# An antibody against the strands and loops of Gar1

A phenylalanine on a β-strand is the landmark of this site on Gar1, an H/ACA RNA-protein complex protein from the TACK group of archaea. Acidic side chains sit near its ring, and proline-bearing loops border the strands. The binder is an antibody Fv. Every structure and every effect on binding described here comes from a computer model's assessment of the interface, with nothing measured.

Target sequence: MRKIGRVIHITPSGKALIKAEKAPKIGSTVMNETKKRVGKVFDVFGPTVSPYVEVDVKTVDPESLVNMFLYLPSSHKRIKRSRRKK

Starting design: VH: EVQLVESGGGLVQPGRSLRLSCTASGFTFSDSYMSWVRQAPGKGLEWVAEIRNKIPNYHTEYAESVKGRFTISRDDSKSIVYLQMNSLRTEDTALYYCTRMNYHNDPPLGYTIKNMDVWGKGTTVTVSS VL: DIQMTQSPSSVSASVGDRVTITCRASQSISYDLNWYQQKPGKAPKLLIYAASTLQSGVPSRFSGSGSGTDFTLTISSLQPEDFASYFCQQYDSRSLTFGGGTKVEME

Computed backbone of the complex, before any changes:
């Protein structure tokens, strides 16, 4: 698992906000330290160094995540698809 | 001071293509997020597309009405954002605005702020037979 | 997509009137709402962001309120330069949507 960062707070819309070291891909699955899925990366924005990451929290009370580290799955990814659509 | 100037509008037939350009000045373009918003004659505003900066790898989003037909892109060296419009339809007839997006978090209240704080004057696209 | 319903579609008012415009979202958008003003023949201009925060340079007669699904823009005492169209816009989803607009006209 790759660490995204620590949850700073929950936005009024219920998203977990993280100040990350590296920008994750929007839509990536997000997990807690026990490898349980908690949601997906909703958006990435802000400064080039340590961007903000919003996580759309699905399976738990978002407030339970404050001060917790969140993680991306293993970096081992499927090989890119052919550019030919069919 | 801060300016957005659109160009490339015109009259085209359905099924044809057109590329809009937006030249930016007065701010650090490469750090900014940009969007296109259109307004059909006598109608309201419709968001079309947005493009981020380098950090989320120039991530783009599109309205469903244009997805697969329009492509937003940018050239940071020239401070230009583009809208490539393919397979144009009569319902694409509108005044097209280029906008700068303001997007950050306000830590005291925890609000995420995302809005269009600078607008150009627009360029007119008319799609008709 | 999140549907944004504005009402009324138009209002006739006189200088000095209190004008109230409402915007309703098809689902909760928390505070993720902006208001824009568009004068005839001009580009839109940001008035209010995060439901209630005035953009720099916007007169204090403008105010925004609400959260969740129901939002209000209020002009406490209409001025001649306030005759314009007003649009709400949500940013709770990555697909941005505007309300249909409210035209404020001189009576």
């Amino acid at each position: 698992m790759r660490k995204i960062g620590r949850v700073i707070h929950i936005t009024p819309s219920g998203k977990a906000l993280i100040k990350a070291e590296k920008a994750p891909k929007i839509g990536s699955t997000v997990m807690n330290e026990t490898k349980k899925r908690v949601g997906k990366v909703f958006d990435v924005f802000g400064p080039t160094v340590s961007p903000y990451v919003e996580v759309d929290v699905k399976t738990v009370d978002p407030e339970s995540l404050v001060n917790m580290f969140l993680y991306l799955p293993s970096s081992h990814k499927r090989i890119k698809r052919s550019r030919r659509k069919k | 001071e801060v300016q957005l100037v659109e160009s490339g509008g015109g009259l085209v037939q359905p099924g044809r293509s057109l590329r809009l350009s937006c030249t930016a000045s007065g701010f650090t373009f490469s750090d900014s997020y940009m969007s296109w918003v259109r307004q059909a004659p006598g109608k309201g505003l419709e968001w079309v597309a947005e493009i981020r900066n380098k950090i989320p790898n120039y991530h783009t989003e599109y309205a469903e009405s244009v997805k697969g037909r329009f492509t937003i892109s940018r050239d940071d060296s020239k401070s230009i954002v583009y809208l490539q419009m393919n397979s144009l339809r009569t319902e694409d007839t509108a005044l097209y605005y280029c906008t700068r997006m303001n997007y950050h978090n306000d830590p005291p209240l925890g609000y995420t702020i995302k809005n269009m704080d600078v607008w150009g004057k627009g360029t007119t696209v008319t799609v008709s037979s | 997509d999140i549907q944004m319903t504005q009402s009324p579609s138009s209002v006739s008012a006189s200088v000095g009137d209190r004008v109230t415009i409402t915007c309703r979202a098809s689902q909760s958008i928390s505070y993720d709402l902006n208001w824009y003003q568009q004068k005839p023949g001009k580009a839109p201009k940001l008035l209010i962001y995060a439901a209630s925060t005035l953009q720099s340079g916007v007169p204090s007669r403008f105010s925004g309120s609400g959260s969740g699904t129901d939002f209000t823009l209020t002009i406490s005492s209409l001025q001649p330069e306030d005759f314009a169209s007003y649009f709400c816009q949500q940013y709770d989803s990555r697909s941005l949507t505007f309300g249909g607009g409210t035209k404020v006209e001189m009576e």

Binder residues carry H: for the heavy chain or L: for the light chain, and numbering is sequential along each chain. Residues without a prefix belong to Gar1, including that phenylalanine, F45.

At the start, H:Y33, H:Y103, H:N105 and H:T112 gather around F45, while H:R52 forms a salt bridge with D43. The light chain meets P12, S13, K15 and F42. Each design is made from, and compared with, the best one so far, called the incumbent.

## CDR-H2 and the T48 loop

Design 1, H:I55V, is favored by the calculation and becomes the incumbent. Both isoleucine and valine at this CDR-H2 position rest against T48 and P51, so the contacts alone do not explain the gain. Valine keeps the branch at the β-carbon but is one carbon smaller, which may let it sit more comfortably against the loop.

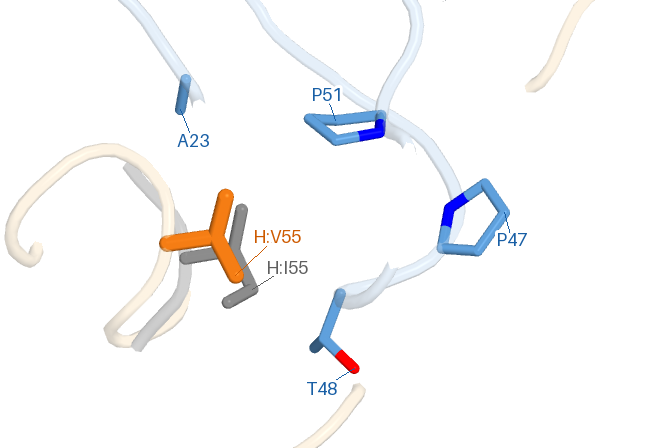
H:I55V near T48 and P51, with the old side chain in gray, the new one in orange and target residues in blue. The close-ups each come from a single predicted structure, whose polar contacts are dashed; a bond that most other predictions lack is treated as absent in the text.

Design 2 carries H:V55L, and the calculation disfavors it. Valine lies against T48 and P51, whereas the leucine variant cannot be placed reliably. Leucine is also hydrophobic but branches farther from the backbone, which suggests that shape matters here.

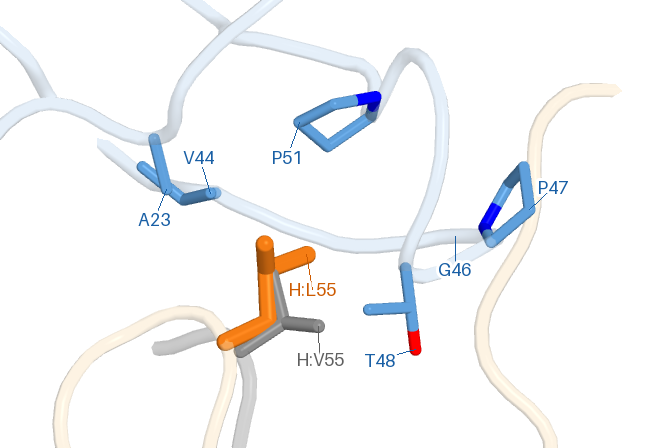
H:V55L beside G46, P47, T48 and P51.

## The L17 patch and the flanking loops

Design 3, H:N105V/L:Y31W, is strongly disfavored. In the incumbent, H:N105 of CDR-H3 hydrogen-bonds to H9 and touches L17 and Y52, while L:Y31 of CDR-L1 leans on P12. Valine has no side-chain group for that hydrogen bond, but the new complex is too uncertain to interpret, and this pair alone cannot show which mutation is responsible.

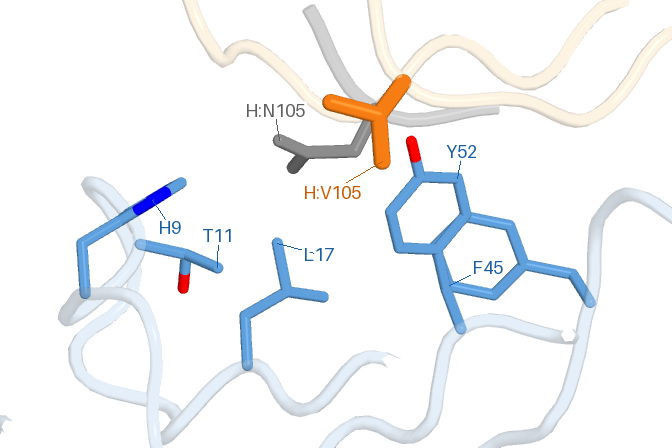
H:N105V among H9, L17, F45 and Y52.

Design 4 makes L:Y31W alone and is also disfavored, though less severely. Tyrosine against P12 is a familiar pairing of an aromatic face with a proline ring. The larger tryptophan may fit poorly, although no dependable geometry is available for it. The milder loss suggests that H:N105V adds a cost in design 3.

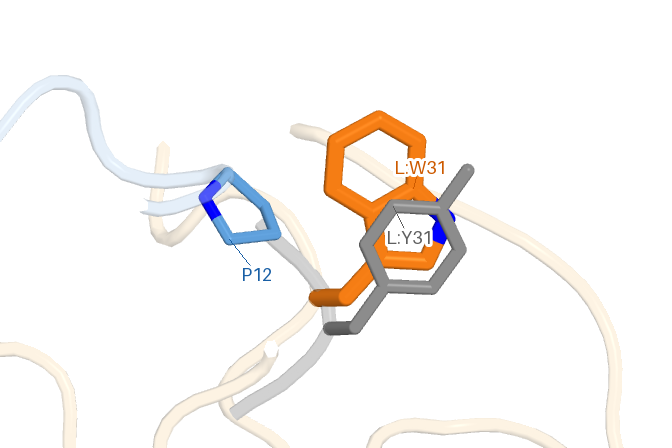
L:Y31W next to P12.

Design 5 combines H:V55L/H:P56T, which the calculation disfavors by a wide margin. The incumbent's valine meets T48 and P51 and its proline meets V44, but the positions of their replacements are unresolved. Because the result is worse than for leucine alone, threonine probably adds to the problem, perhaps by changing the shape of CDR-H2.

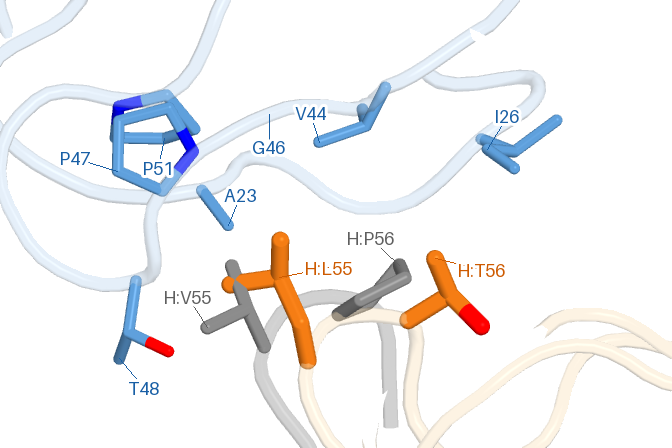
H:V55L/H:P56T with I26, V44, T48 and P51.

Design 6, H:V55L/L:Y31R, is heavily disfavored as well. The contacts with T48, P51 and P12 give way to an arrangement too doubtful to read. The loss again exceeds that of leucine alone, suggesting that a flexible, charged arginine is a poor substitute for the ring on P12. Design 1 remains the incumbent.

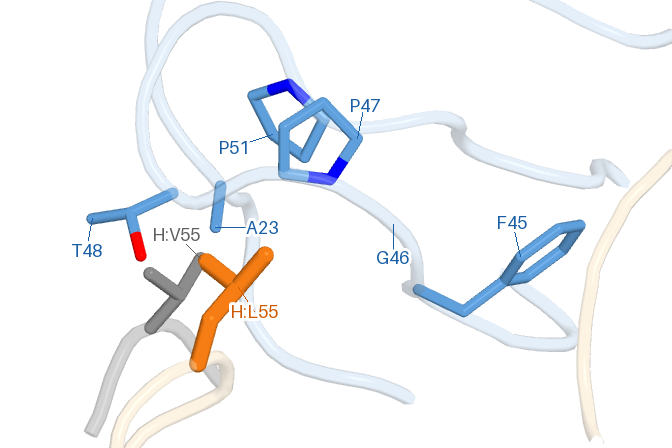
H:V55L near F45, P47, T48 and P51.

## The strands from H9 to D43 and E54

Design 7 introduces H:G110M, and the calculation is essentially indifferent, so glycine stays. In CDR-H3, the glycine only grazes H9, T11 and P12. Methionine makes fuller contact with H9, and elsewhere L:R94 reaches I26. Added contact does not necessarily improve predicted binding, possibly because ordering a flexible side chain has a price.

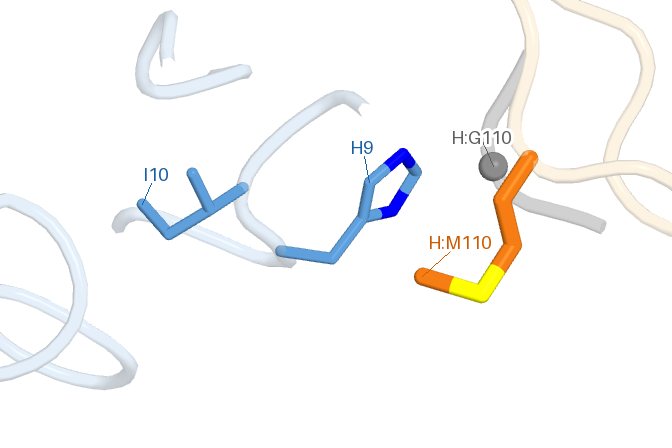
H:G110M beside H9 and I10.

Design 8, H:Y33R/H:Y103R, is favored, and both arginines are carried forward. In CDR-H1, H:Y33 touches F45 and hydrogen-bonds to the G46 backbone, whereas H:R33 forms a salt bridge with D43. In CDR-H3, H:Y103 hydrogen-bonds to D43 and lies against it and F45. Its replacement keeps the F45 contact and forms salt bridges with D43 and E54. Elsewhere, L:D92 regains its starting salt bridge with K15, L:R94 meets I26, and H:R52 loses a hydrogen bond to the V44 backbone.

Arginine plausibly suits this surface because it can lie along an aromatic ring while offering positive charge to neighboring carboxylates. Neither mutation is tested alone, so the credit belongs to the pair.

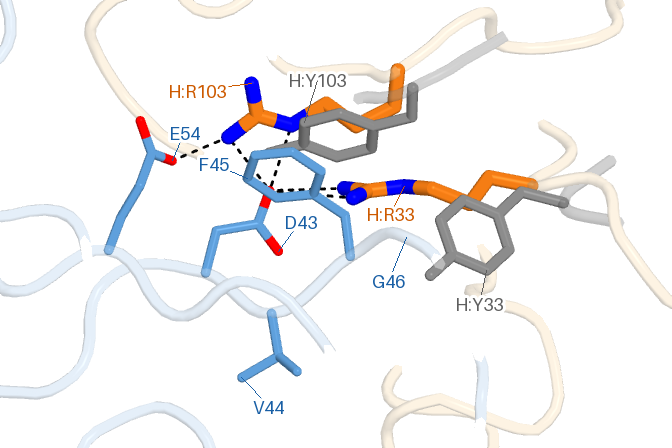
H:Y33R/H:Y103R with D43, F45, G46 and E54.

## CDR-L1 and the P12 loop

For design 9, L:S30V/L:Y31E, the calculation favors the incumbent. L:S30 touches S13 and hydrogen-bonds to the backbone of P12 and S13. Valine touches both residues but lacks the hydroxyl for those bonds. Meanwhile, glutamate gives up the tyrosine's hold on P12 and finds no lasting partner. Either loss could account for the result.

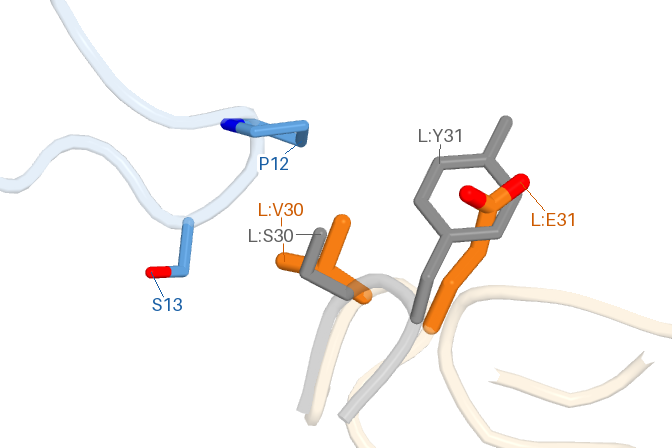
L:S30V/L:Y31E at P12 and S13.

## The heavy-chain loops around F45

Design 10, H:H104I, is neither favored nor disfavored, and the histidine is retained. Both side chains merely brush F45, although H:T112 picks up a contact with L17. Despite sitting next to H:R103, this position appears to contribute little.

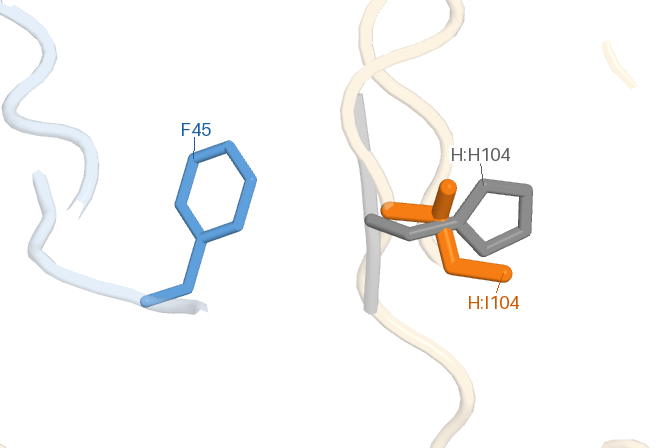
H:H104I near F45.

With H:P56G, design 11 is favored by the calculation and takes over as incumbent. Proline presses against I26 and V44, while glycine hardly reaches them. Other residues gain contacts: H:R33 hydrogen-bonds to the V44 backbone, H:V55 reaches F45, and H:T112 meets L17, though H:N105 loses touch with F45. A reasonable inference is that removing the rigid ring lets the heavy-chain loops settle more favorably on the target.

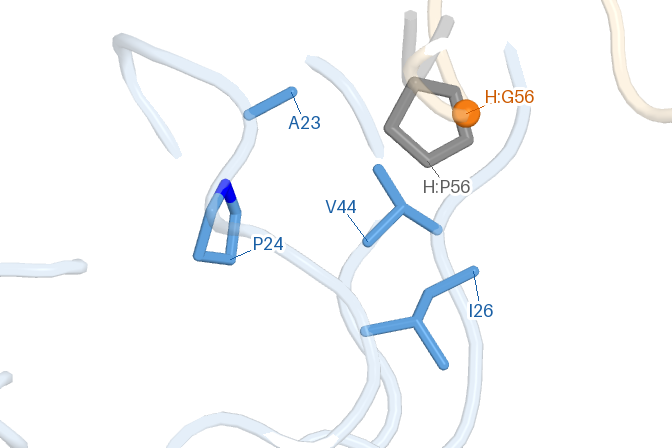
H:P56G beside I26 and V44.

Design 12, H:V55I/H:G110Y, is sharply disfavored. Isoleucine retains T48 and P51 but exchanges valine's contacts with F45 and G46 for one with A23. Tyrosine preserves glycine's backbone hydrogen bond to H9 and also rests against that residue. Elsewhere, H:N105 recovers F45, and L:D92 loses a backbone hydrogen bond to K15. Design 1 makes isoleucine a likely contributor, but the tyrosine's share cannot be separated out.

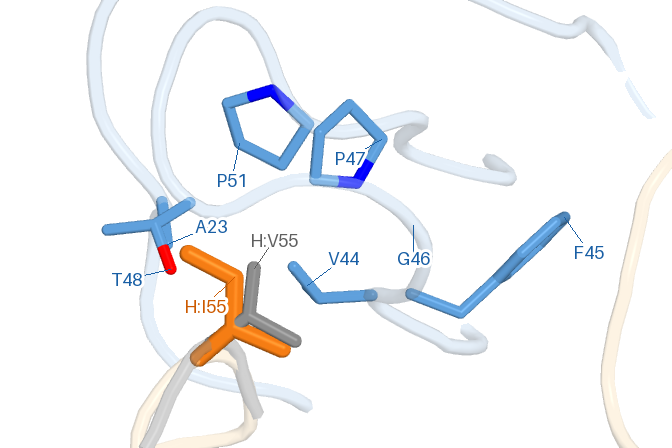
H:V55I among A23, F45, G46, T48 and P51.

Design 13 makes H:N105F, which the calculation favors, giving a new incumbent. The asparagine touches L17 and Y52. Phenylalanine keeps both and extends to H9, while H:T112 loses its L17 contact. A patch of leucine, tyrosine and histidine plausibly suits a broad nonpolar ring. The valine in design 3, although tested only in a pair, suggests that being hydrophobic is not enough without the reach or shape.

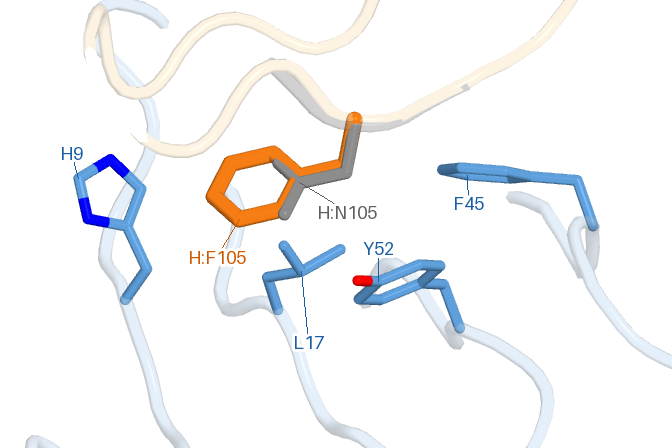
H:N105F with H9, L17, F45 and Y52.

## The P12 and K15 edge

Design 14, H:Y111L/L:D92L, is favored, and both leucines enter the incumbent. In CDR-H3, H:L111 covers P12 as the tyrosine does. In CDR-L3, L:D92 has a salt bridge and a backbone hydrogen bond to K15, whereas leucine only skims S13, K15 and F42. H:T112 regains L17. These contacts do not readily explain the gain, and neither mutation is isolated. The salt bridge is evidently dispensable in this combination, perhaps because water competes well for its charges.

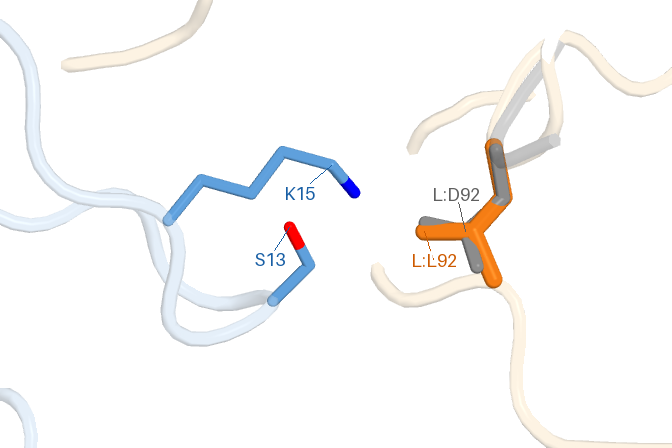
L:D92L near S13 and K15.

Design 15, H:L111R, comes out about level in the calculation, so leucine stays. Arginine also lies against P12, presumably using the hydrocarbon part of its side chain. This position seems to accept quite different chemistry while keeping that contact.

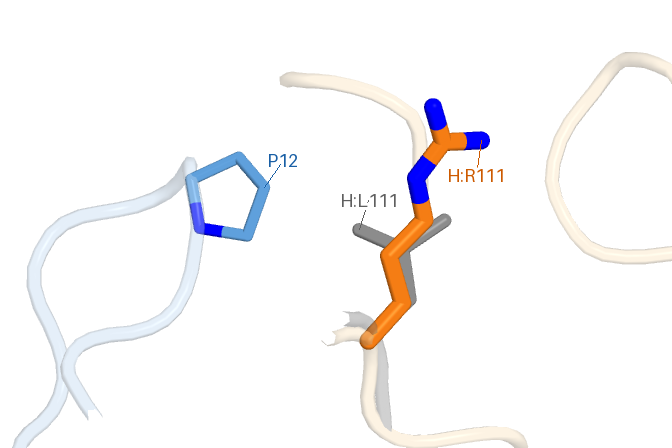
H:L111R next to P12.

## The whole interface

Design 14 is the best overall and is strongly favored over the start, with a confidently predicted interface. It carries H:Y33R/H:I55V/H:P56G/H:Y103R/H:N105F/H:Y111L/L:D92L.

Final design: VH: EVQLVESGGGLVQPGRSLRLSCTASGFTFSDSRMSWVRQAPGKGLEWVAEIRNKVGNYHTEYAESVKGRFTISRDDSKSIVYLQMNSLRTEDTALYYCTRMNRHFDPPLGLTIKNMDVWGKGTTVTVSS VL: DIQMTQSPSSVSASVGDRVTITCRASQSISYDLNWYQQKPGKAPKLLIYAASTLQSGVPSRFSGSGSGTDFTLTISSLQPEDFASYFCQQYLSRSLTFGGGTKVEME

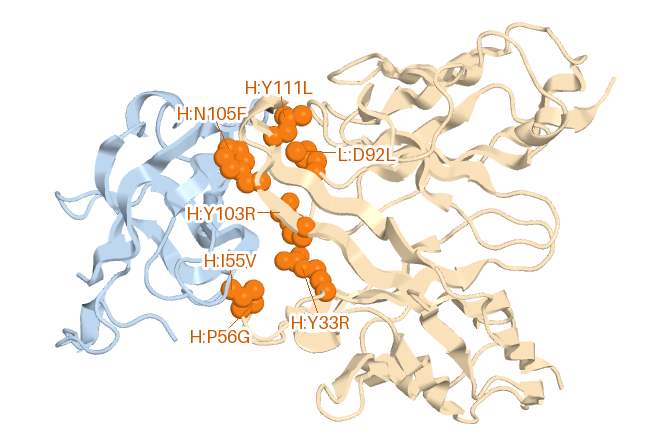
The final complex, with Gar1 in pale blue, the binder in pale orange and the side chains that differ from the start as orange spheres.

The predictions favor a binder that brings positive charge to D43 and E54 while covering F45. Arginines at H:33, H:52 and H:103 supply the charge, and H:T112 touches F45 and hydrogen-bonds to E54. Around this center, the preferred residues are a compact valine at H:55 against T48 and P51, a flexible glycine at H:56, and an aromatic phenylalanine at H:105 across H9, L17 and Y52.

At the edge, the predictions support keeping the small polar L:S30 beside S13 and the ring of L:Y31 on P12, with the unvaried L:R94 holding F42. H:104 and H:111 tolerate the alternatives tried, and a salt bridge to K15 appears optional. The calculations argue against leucine or isoleucine at H:55 and tryptophan at L:31. On the weaker evidence of paired mutations, they also discourage threonine at H:56, valine at H:105 and a charge of either sign at L:31.